The target was a DUF1465 family protein from Rhodospirillales.

Target sequence: MATIEFYDRTMSETMGLLVDARRYLSDRAESDTRGLSIDQGLASSVETMRLVSRLTEALAWLLTHRAVLTGELTLDEALSPERRLGGHTLCGRDTTDDMRTMPPDFQKLMARSLELYQRIAHLDAQVSKRVTQPGESGSWPPERGSGQA

Starting nanobody, numbered sequentially along the chain: QVQLVESGGGLVQAGGSLRLSCAASGFTLYILVMAWFRRAPGKEREFVAAIRLVKGDTFYTDSVKGRFTISRDHAKNTVSLQMNSLRPEDTAVYYCAASDRYNGPFVADEYATWGQGTRVTVSA

The predicted pose of the binder on its target:
């Protein structure tokens, strides 16, 4: 599988999940949460924040690492603290047991978001352990065939 | 871990052609540059050709320009070196190399991953 295609496919998955999450929250969340206790409503809000944070972190990571492949960033820049996958405390927590009283469609969104976040977390860890080459030495020659469209 | 396996070497008469292949396997997400180097008997390893896998641009040492073509197969993580109009001075062990950085293509020390090499012998 070509490397750029992996990132584009995973970004499409992430965007699809974002669309599904937004549609659920817009169309069904109020009716699905009607009659919840205050404690249940707060738990639902925290889980919604977890869902959105997972998808946001995943998308930011994917955009950063696609930029490495295109040469817009170096791998060292992508592994800087501000570009590493974040949100481990909030996003990495498996709350499946805590969510058994939540609507099934929301539980499915949460499960999909966790699985995606965990895949990205695994990749981030693998990339951070790679032995990098020495710093920049030499530069690529100017492009040949100047004057092409 | 990335592994590189070369194939396609052999014995050929001057003026002939060979096609070398290099297949990458393992954790290939950050293979950004692939290159061919060669080492002739009694000589140091020298740069032959390189390709940036995403952009597709290519670079060649002067002695092979117009005779050798480096190309890629995105679907198979494979890079090939088509060698035409071969000369006895092209006789060498050919090594495939890969980098996870867009460093300059010409220096062997910039490549962290290497294949075991494939021998090419060009007889007069």
């Amino acid at each position: 599988m070509a490397t750029i295609e992996f990132y584009d496919r995973t970004m499409s998955e992430t965007m699809g999940l974002l669309v599904d999450a937004r549609r659920y929250l817009s169309d069904r969340a109020e009716s699905d949460t009607r009659g919840l206790s205050i404690d249940q409503g707060l738990a639902s809000s925290v889980e919604t924040m977890r869902l959105v944070s997972r998808l946001t972190e995943a998308l930011a990571w994917l955009l950063t690492h696609r930029a490495v492949l295109t040469g817009e960033l170096t791998l060292d820049e992508a592994l800087s603290p501000e570009r590493r996958l974040g949100g481990h405390t909030l996003c990495g927590r498996d709350t499946t047991d805590d969510m058994r009283t939540m609507p099934p469609d929301f539980q499915k969104l949460m499960a999909r978001s966790l699985e995606l976040y965990q895949r990205i977390a695994h990749l981030d860890a693998q990339v951070s352990k790679r032995v990098t080459q020495p710093g920049e030495s030499g530069s690529w020659p100017p492009e040949r065939g100047s004057g092409q469209a | 871990q990335v592994q590189l396996v070369e194939s396609g070497g052999g014995l050929v008469q001057a003026g002939g052609s060979l096609r070398l292949s290099c297949a990458a396997s393992g954790f290939t997400l950050y293979i950004l540059v692939m290159a061919w180097f060669r080492r002739a008997p009694g000589k140091e390893r020298e740069f032959v050709a390189a390709i940036r896998l995403v952009k597709g641009d290519t670079f060649y040492t002067d002695s092979v320009k117009g005779r050798f073509t480096i190309s890629r197969d995105h679907a198979k993580n494979t890079v090939s070196l088509q060698m035409n109009s071969l000369r006895p001075e092209d006789t060498a062990v050919y090594y495939c190399a890969a980098s996870d950085r867009y460093n300059g293509p010409f220096v062997a020390d910039e490549y962290a991953t290497w294949g075991q090499g494939t021998r090419v012998t060009v007889s007069a």

All structures were computed rather than measured, so every effect on binding described here is a prediction.

Round 1 tested D109G in CDR3 of the binder, where the aspartate had no steady contact with the target. Predicted binding stayed about where it was, and the starting design remained the running best. The glycine made no steady contact either. Elsewhere, binder K55 gained a salt bridge to target E143, while binder F27 lost its packing against target L123 and binder L29 its backbone hydrogen bond to target T3. These changes may have offset one another.

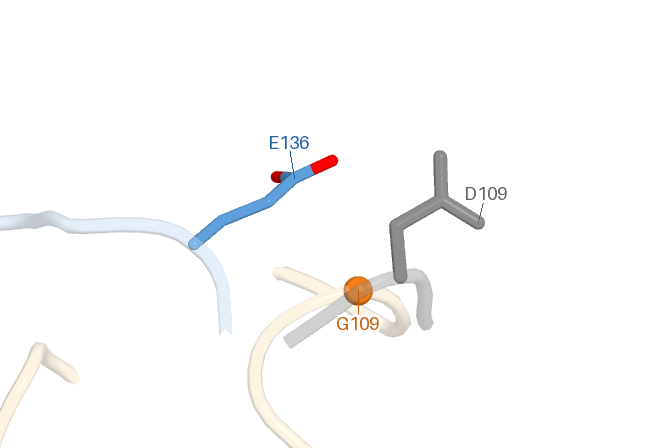
D109G near target E136, with the old side chain in gray, the new residue in orange and the target in blue. Here and below, any dashes link polar atoms that lie close in one sampled model; some don't hold up in repeat predictions, and the text doesn't count them.

Round 2 made the CDR3 replacement S99N, at a serine that only grazed target Q133. S99N likely disfavored complex formation and was set aside. The variant could not be placed reliably on the target, and so faint an original contact does not explain the loss, although the larger amide may have crowded the loop.

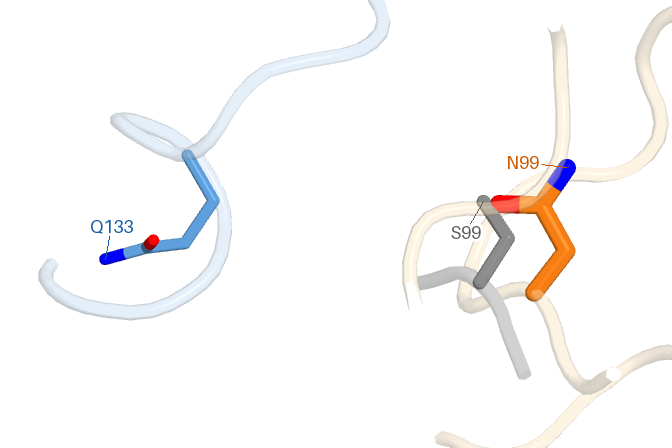
S99N beside target Q133.

In round 3, D100Q replaced a CDR3 aspartate that lay against target L75 and formed a salt bridge with target R130. This variant was dropped, as it was predicted to bind worse. Its binding geometry was uncertain. Glutamine is polar but longer and uncharged, so loss of the pairing with the arginine was a plausible cause.

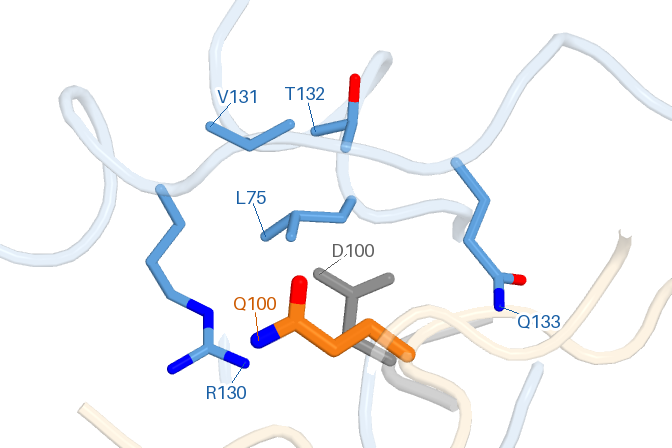
D100Q laid onto the earlier pose, with target L75, R130 and Q133.

Round 4 tested R52Y in CDR2, where the arginine had no lasting contact with the target. The replacement improved predicted affinity, and the variant became the running best. The tyrosine had no steady partner either, but the binder shifted, and its F27 and L29 lost their packing against target L123 and F6, respectively. The contacts did not account for the gain, which may have been indirect.

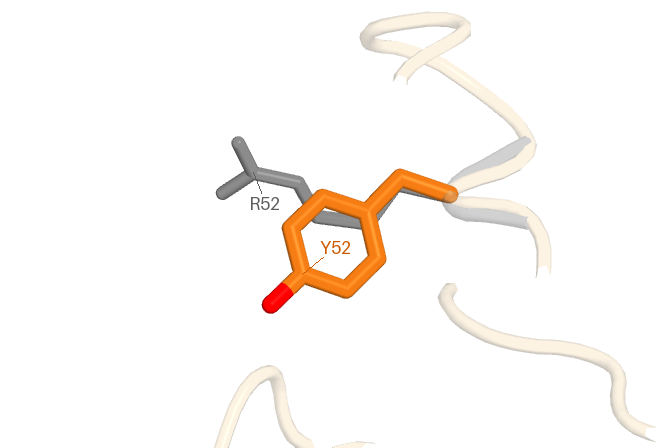
R52Y with the old binder laid onto the new pose and no target residue near enough to draw.

Round 5 applied D100L+R101F to the design carrying R52Y, in which binder D100 rested on target L75 and binder R101 formed a salt bridge with target D76. With this pair, predicted binding fell sharply, and neither replacement was kept. No dependable pose emerged. Hydrophobic side chains probably suited these positions poorly because the facing target surface carries charges, though the two effects could not be separated here.

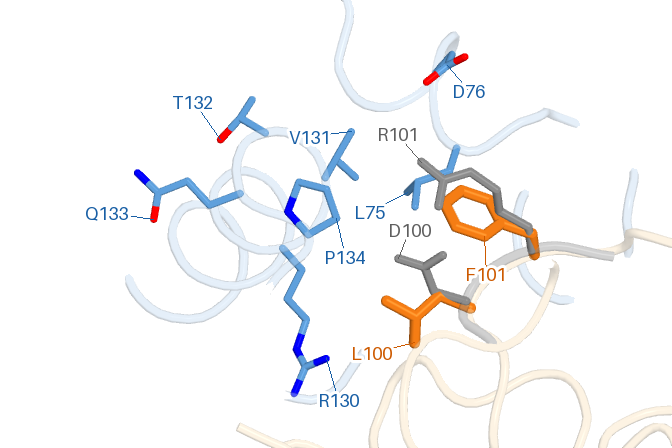
D100L+R101F with target L75, D76 and R130.

In round 6, Y102I replaced a CDR3 tyrosine that hydrogen-bonded to the backbone of target L69 and packed against target L69 and G71. Y102I likely disfavored complex formation by a wide margin and was discarded. The modelled complex had no well-defined arrangement. Isoleucine retains hydrophobic character but has neither the flat ring nor the hydroxyl, suggesting that this helix end on the target required more than a nonpolar contact.

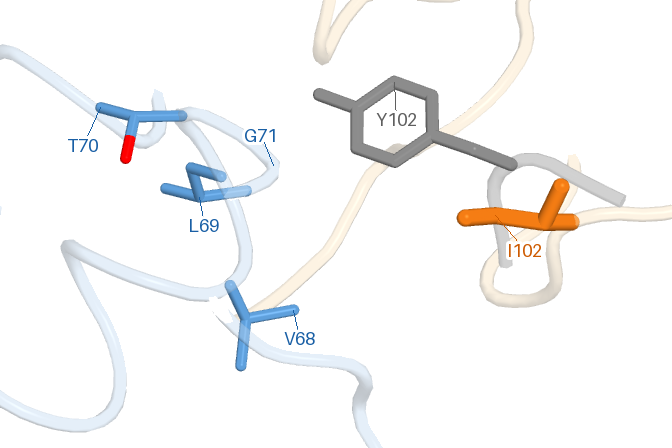
Y102I with target V68, L69, T70 and G71.

Round 7 tested R101W alone, at the binder arginine paired with target D76. The R101W variant was dropped, with far worse predicted binding. It had no reliable placement on the target. Tryptophan offers a large surface but no positive charge, so the result pointed to the salt bridge as a contribution that bulk could not replace.

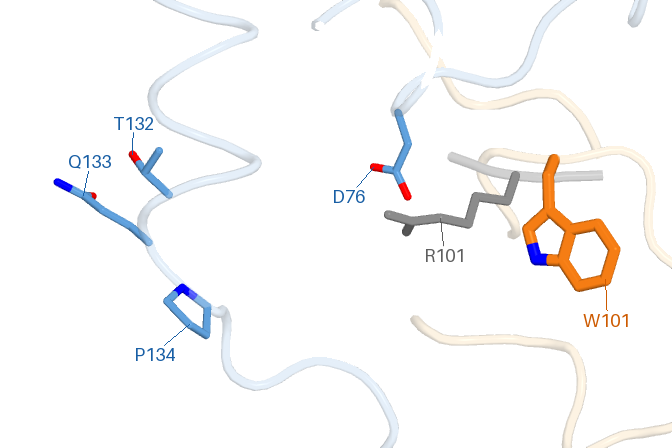
R101W with target D76, T132, Q133 and P134.

Round 8 combined CDR1 and CDR2 replacements as L29S+V54F. Binder L29 had packed against target A2 and Y7 and shared a backbone hydrogen bond with A2, while binder V54 had touched target I4 and L69. The pair weakened predicted affinity and was not retained. In a shifted pose, S29 only brushed A2, whereas F54 kept the valine's partners. Binder D100 and A112 reached target V131 and T132, respectively, and binder F27 left target R130. Lost leucine packing may have been responsible, but a cost from the larger phenylalanine could not be excluded.

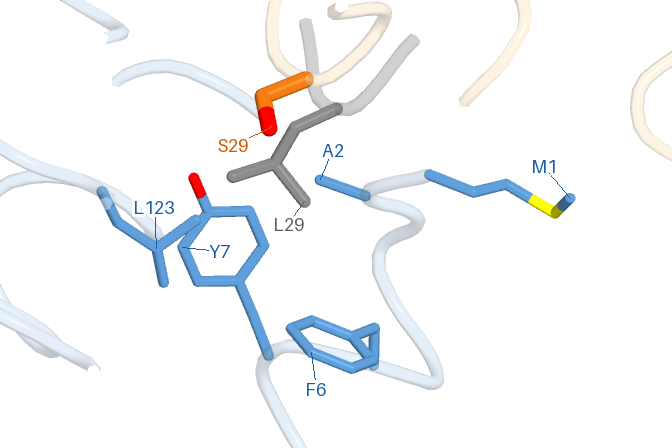
L29S with target A2, F6, Y7 and L123.

In round 9, T28D altered a CDR1 threonine that lay against target M1, hydrogen-bonded to its backbone, and made a main-chain hydrogen bond with target A2. Computed binding went down steeply, leaving the running best unchanged. The variant's contacts could not be assigned. A threonine hydroxyl can donate a hydrogen bond, whereas a charged aspartate cannot and is costly to bury, which may have loosened the hold on the target's N-terminus.

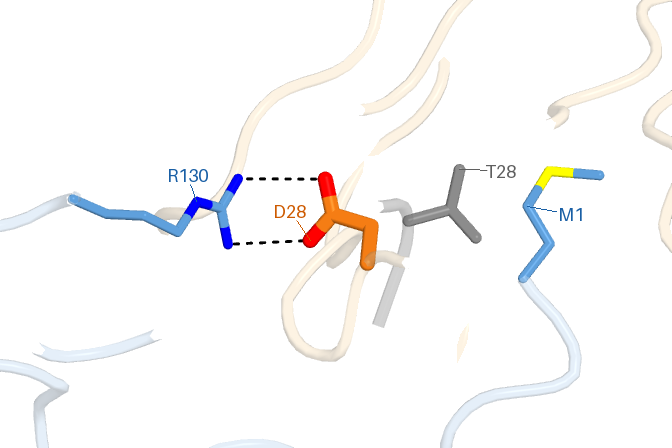
T28D with target M1 and R130.

Round 10 tested Y30T+L32S in CDR1. Binder Y30 had hydrogen-bonded to target Y7 and H65 while nestling among target H65, V68, L69, L75 and V127, and binder L32 had also leaned on L69. The combination likely disfavored complex formation strongly and was rejected. No convincing pose was obtained. Both new side chains were small and polar, and together they probably left this largely hydrophobic helical surface poorly covered.

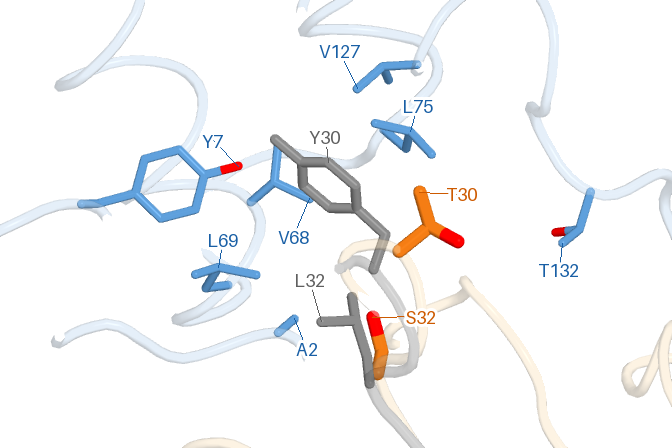
Y30T+L32S laid onto the earlier pose, with target Y7, V68, L69, L75 and V127.

Round 11 made Y30W+R101S, changing the same closely surrounded tyrosine along with the arginine that bridged to target D76. This variant was predicted to bind far worse and was dropped. Its position on the target was unresolved. Tryptophan may have been too large for the site and unable to reproduce the tyrosine's hydrogen bonds, but removal of the arginine's charge could also have explained the loss.

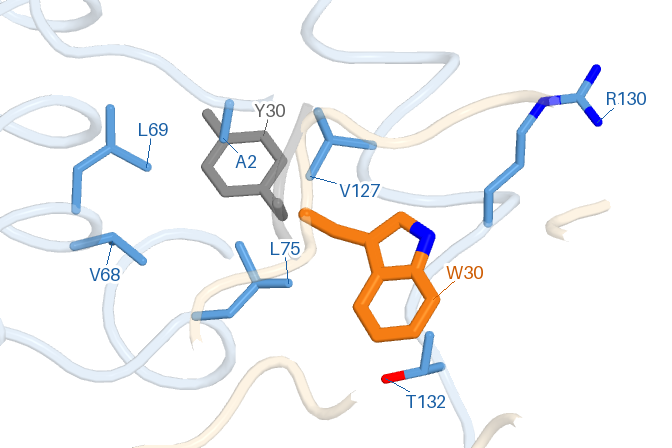
Y30W laid onto the earlier pose, with target V68, L69, L75 and V127.

In round 12, D100L+R101Y again replaced the binder residues that contacted target L75 and D76. The pair greatly weakened predicted affinity and was not carried forward. No trustworthy geometry resulted. Tyrosine fared much as phenylalanine had alongside the same leucine, suggesting that an added hydroxyl could not make up for the missing charges.

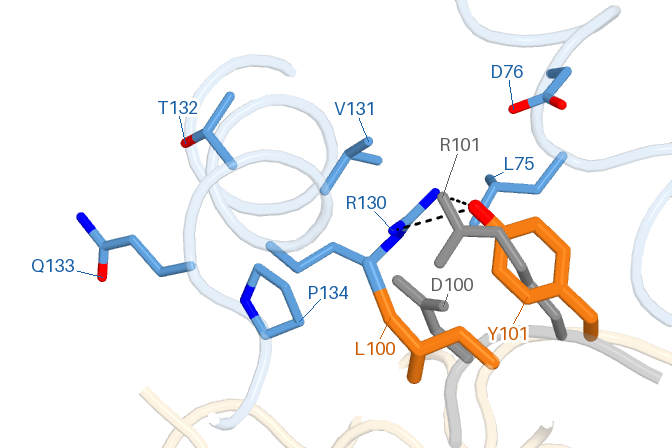
D100L+R101Y with target L75, D76 and R130.

Round 13 tested R101I+D109M. In the running best, binder R101 paired with target D76, and binder D109 lightly touched target S137 and G138. Predicted binding went down with these replacements, so both were left out. The variant could not be positioned with confidence. Loss of the salt bridge was again the simplest reading, and the methionine's own effect remained unknown.

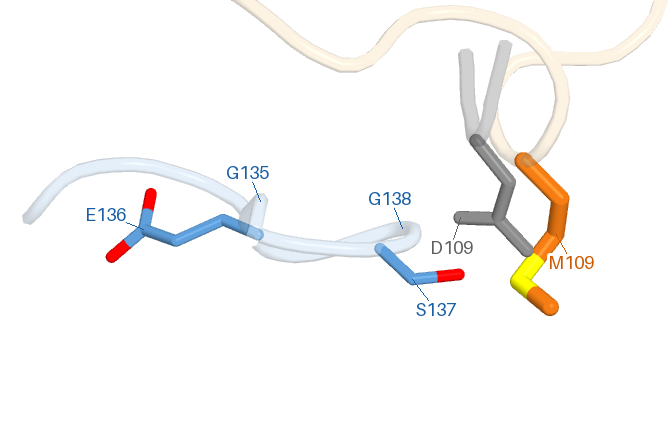
D109M with target G135, E136, S137 and G138.

Round 14 introduced D100M+Y102M, where the aspartate had touched target L75 and the tyrosine had engaged target L69 and G71. The pair likely disfavored complex formation to a large degree and was set aside. No clear binding mode was found. Flexible methionines could supply neither the charge nor the ring and hydroxyl, a reading consistent with the earlier single replacements at both positions.

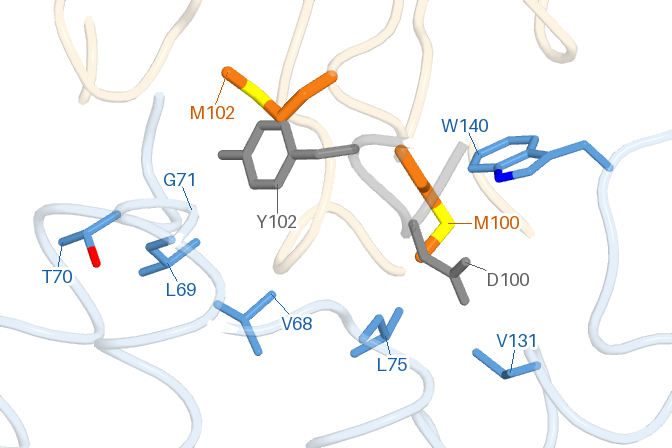
D100M+Y102M with target L69, G71, L75 and V131.

In round 15, K55H+D109G changed two peripheral residues: binder K55 in CDR2 had skimmed target T70, and binder D109 had grazed target S137 and G138. This variant was predicted to bind better and was kept as the running best, with R52Y still present. H55 and G109 made only faint contact with T70 and G138, respectively. Elsewhere, binder T28 and I31 gained main-chain hydrogen bonds to target M1 and A2, respectively, and binder V54 came to rest against A2. A closer fit around the target's N-terminus may have supplied the gain. D109G alone had been neutral, but in a different background, so neither replacement could be credited separately.

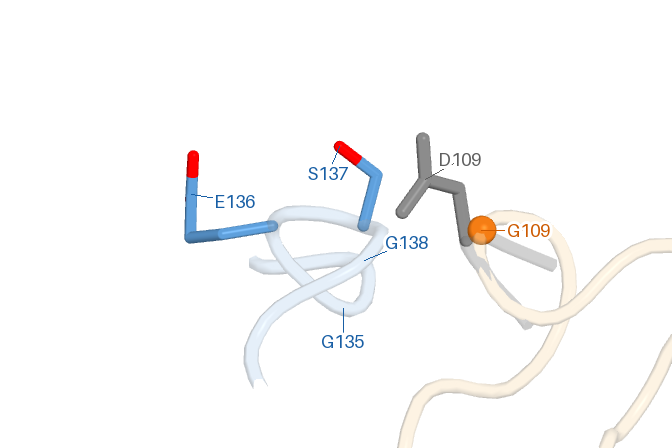
D109G with target G135, E136, S137 and G138.

Round 16 tested L53M+V54N in CDR2, where the leucine had packed against target M1 and the valine against target A2, I4 and L69. The pair markedly weakened computed affinity and was discarded. The modelled binder had no settled position. A polar amide among the valine's nonpolar neighbors was a plausible cause, although the methionine may have contributed.

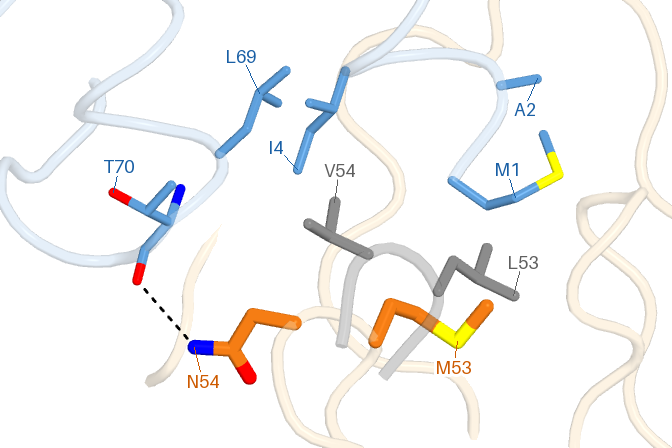
L53M+V54N with target M1, A2, I4 and L69.

Round 17 made Y52R+L53V, restoring the starting arginine at a position without steady target contact and shortening the leucine that touched target M1. Predicted binding went up, and this variant became the running best. R52 still had no steady partner, while V53 packed against both target M1 and A2. Binder I31 gained contact with M1 as binder M34 lost it, and binder Y95 left target P141. The smaller valine may have seated the N-terminus more snugly, but it was not tested alone. Because exchanges in both directions at position 52 had accompanied gains, no general preference there could be inferred.

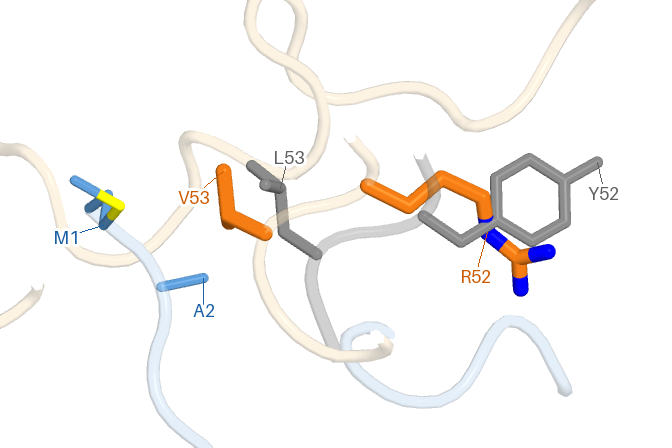
Y52R+L53V with target M1 and A2.

In round 18, A108E replaced a CDR3 alanine that sat against target W140. A108E likely disfavored complex formation and was not adopted. The pose shifted, the glutamate found no steady partner, and binder framework residue R45 also lost contact with W140, although binder D100 gained packing against target R130. A long, charged side chain probably fitted poorly where a methyl group had met the tryptophan ring.

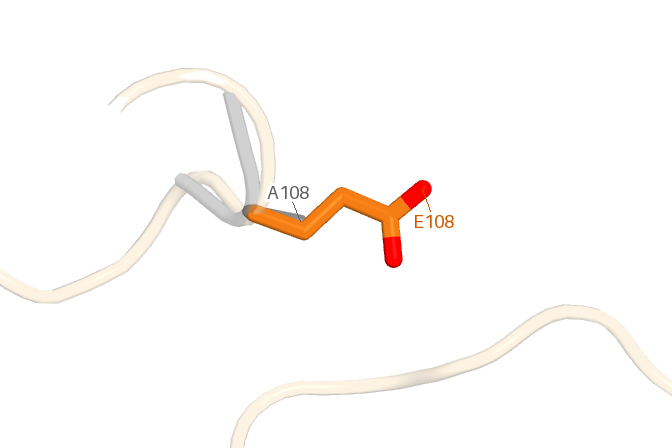
A108E with the old binder laid onto the new pose and no target residue near enough to draw.

The best design overall was that of round 17, which differed from the start by L53V+K55H+D109G. Its predicted binding ranked far above that of the starting design, and its interface was modelled with moderate confidence.

Final sequence: QVQLVESGGGLVQAGGSLRLSCAASGFTLYILVMAWFRRAPGKEREFVAAIRVVHGDTFYTDSVKGRFTISRDHAKNTVSLQMNSLRPEDTAVYYCAASDRYNGPFVAGEYATWGQGTRVTVSA

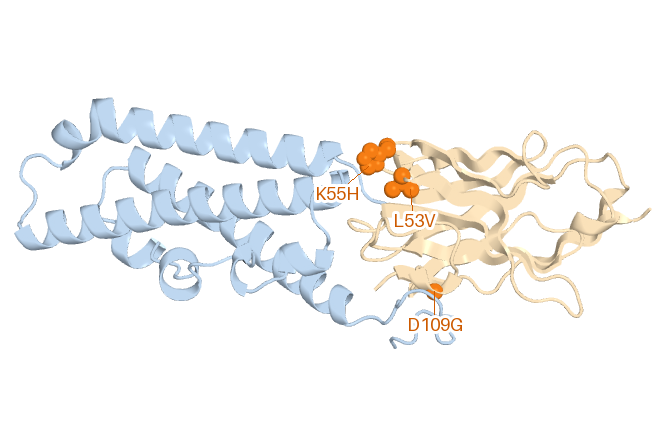
The whole final complex, with the target in pale blue, the binder in pale orange and the side chains that differ from the start as orange spheres.

Taken together, the predictions favored a binder that covered the target's hydrophobic helical surface and matched the charges beside it. Tyrosine suited binder position 30, where it combined packing around target L69 and L75 with hydrogen bonds to target Y7 and H65, and position 102, where it reached the L69 backbone. Binder F27 and L32 added nonpolar cover. An acidic residue was favored at binder position 100, facing target R130, and arginine at 101, facing target D76. The target's N-terminal region was best held by binder T28 and the hydrophobic L29, I31, V53 and V54, while a small alanine at binder position 108 suited target W140.

The predicted gains came from changes involving binder positions 52, 53, 55 and 109, with the central tyrosines and charges left intact. The predictions argued against neutralizing binder D100 or R101, exchanging Y102 for an aliphatic residue, enlarging S99 to asparagine, or placing an acid at 28 or 108. On the weaker evidence of paired replacements, they also disfavored altering binder Y30 or putting small polar side chains at 29, 32 and 54.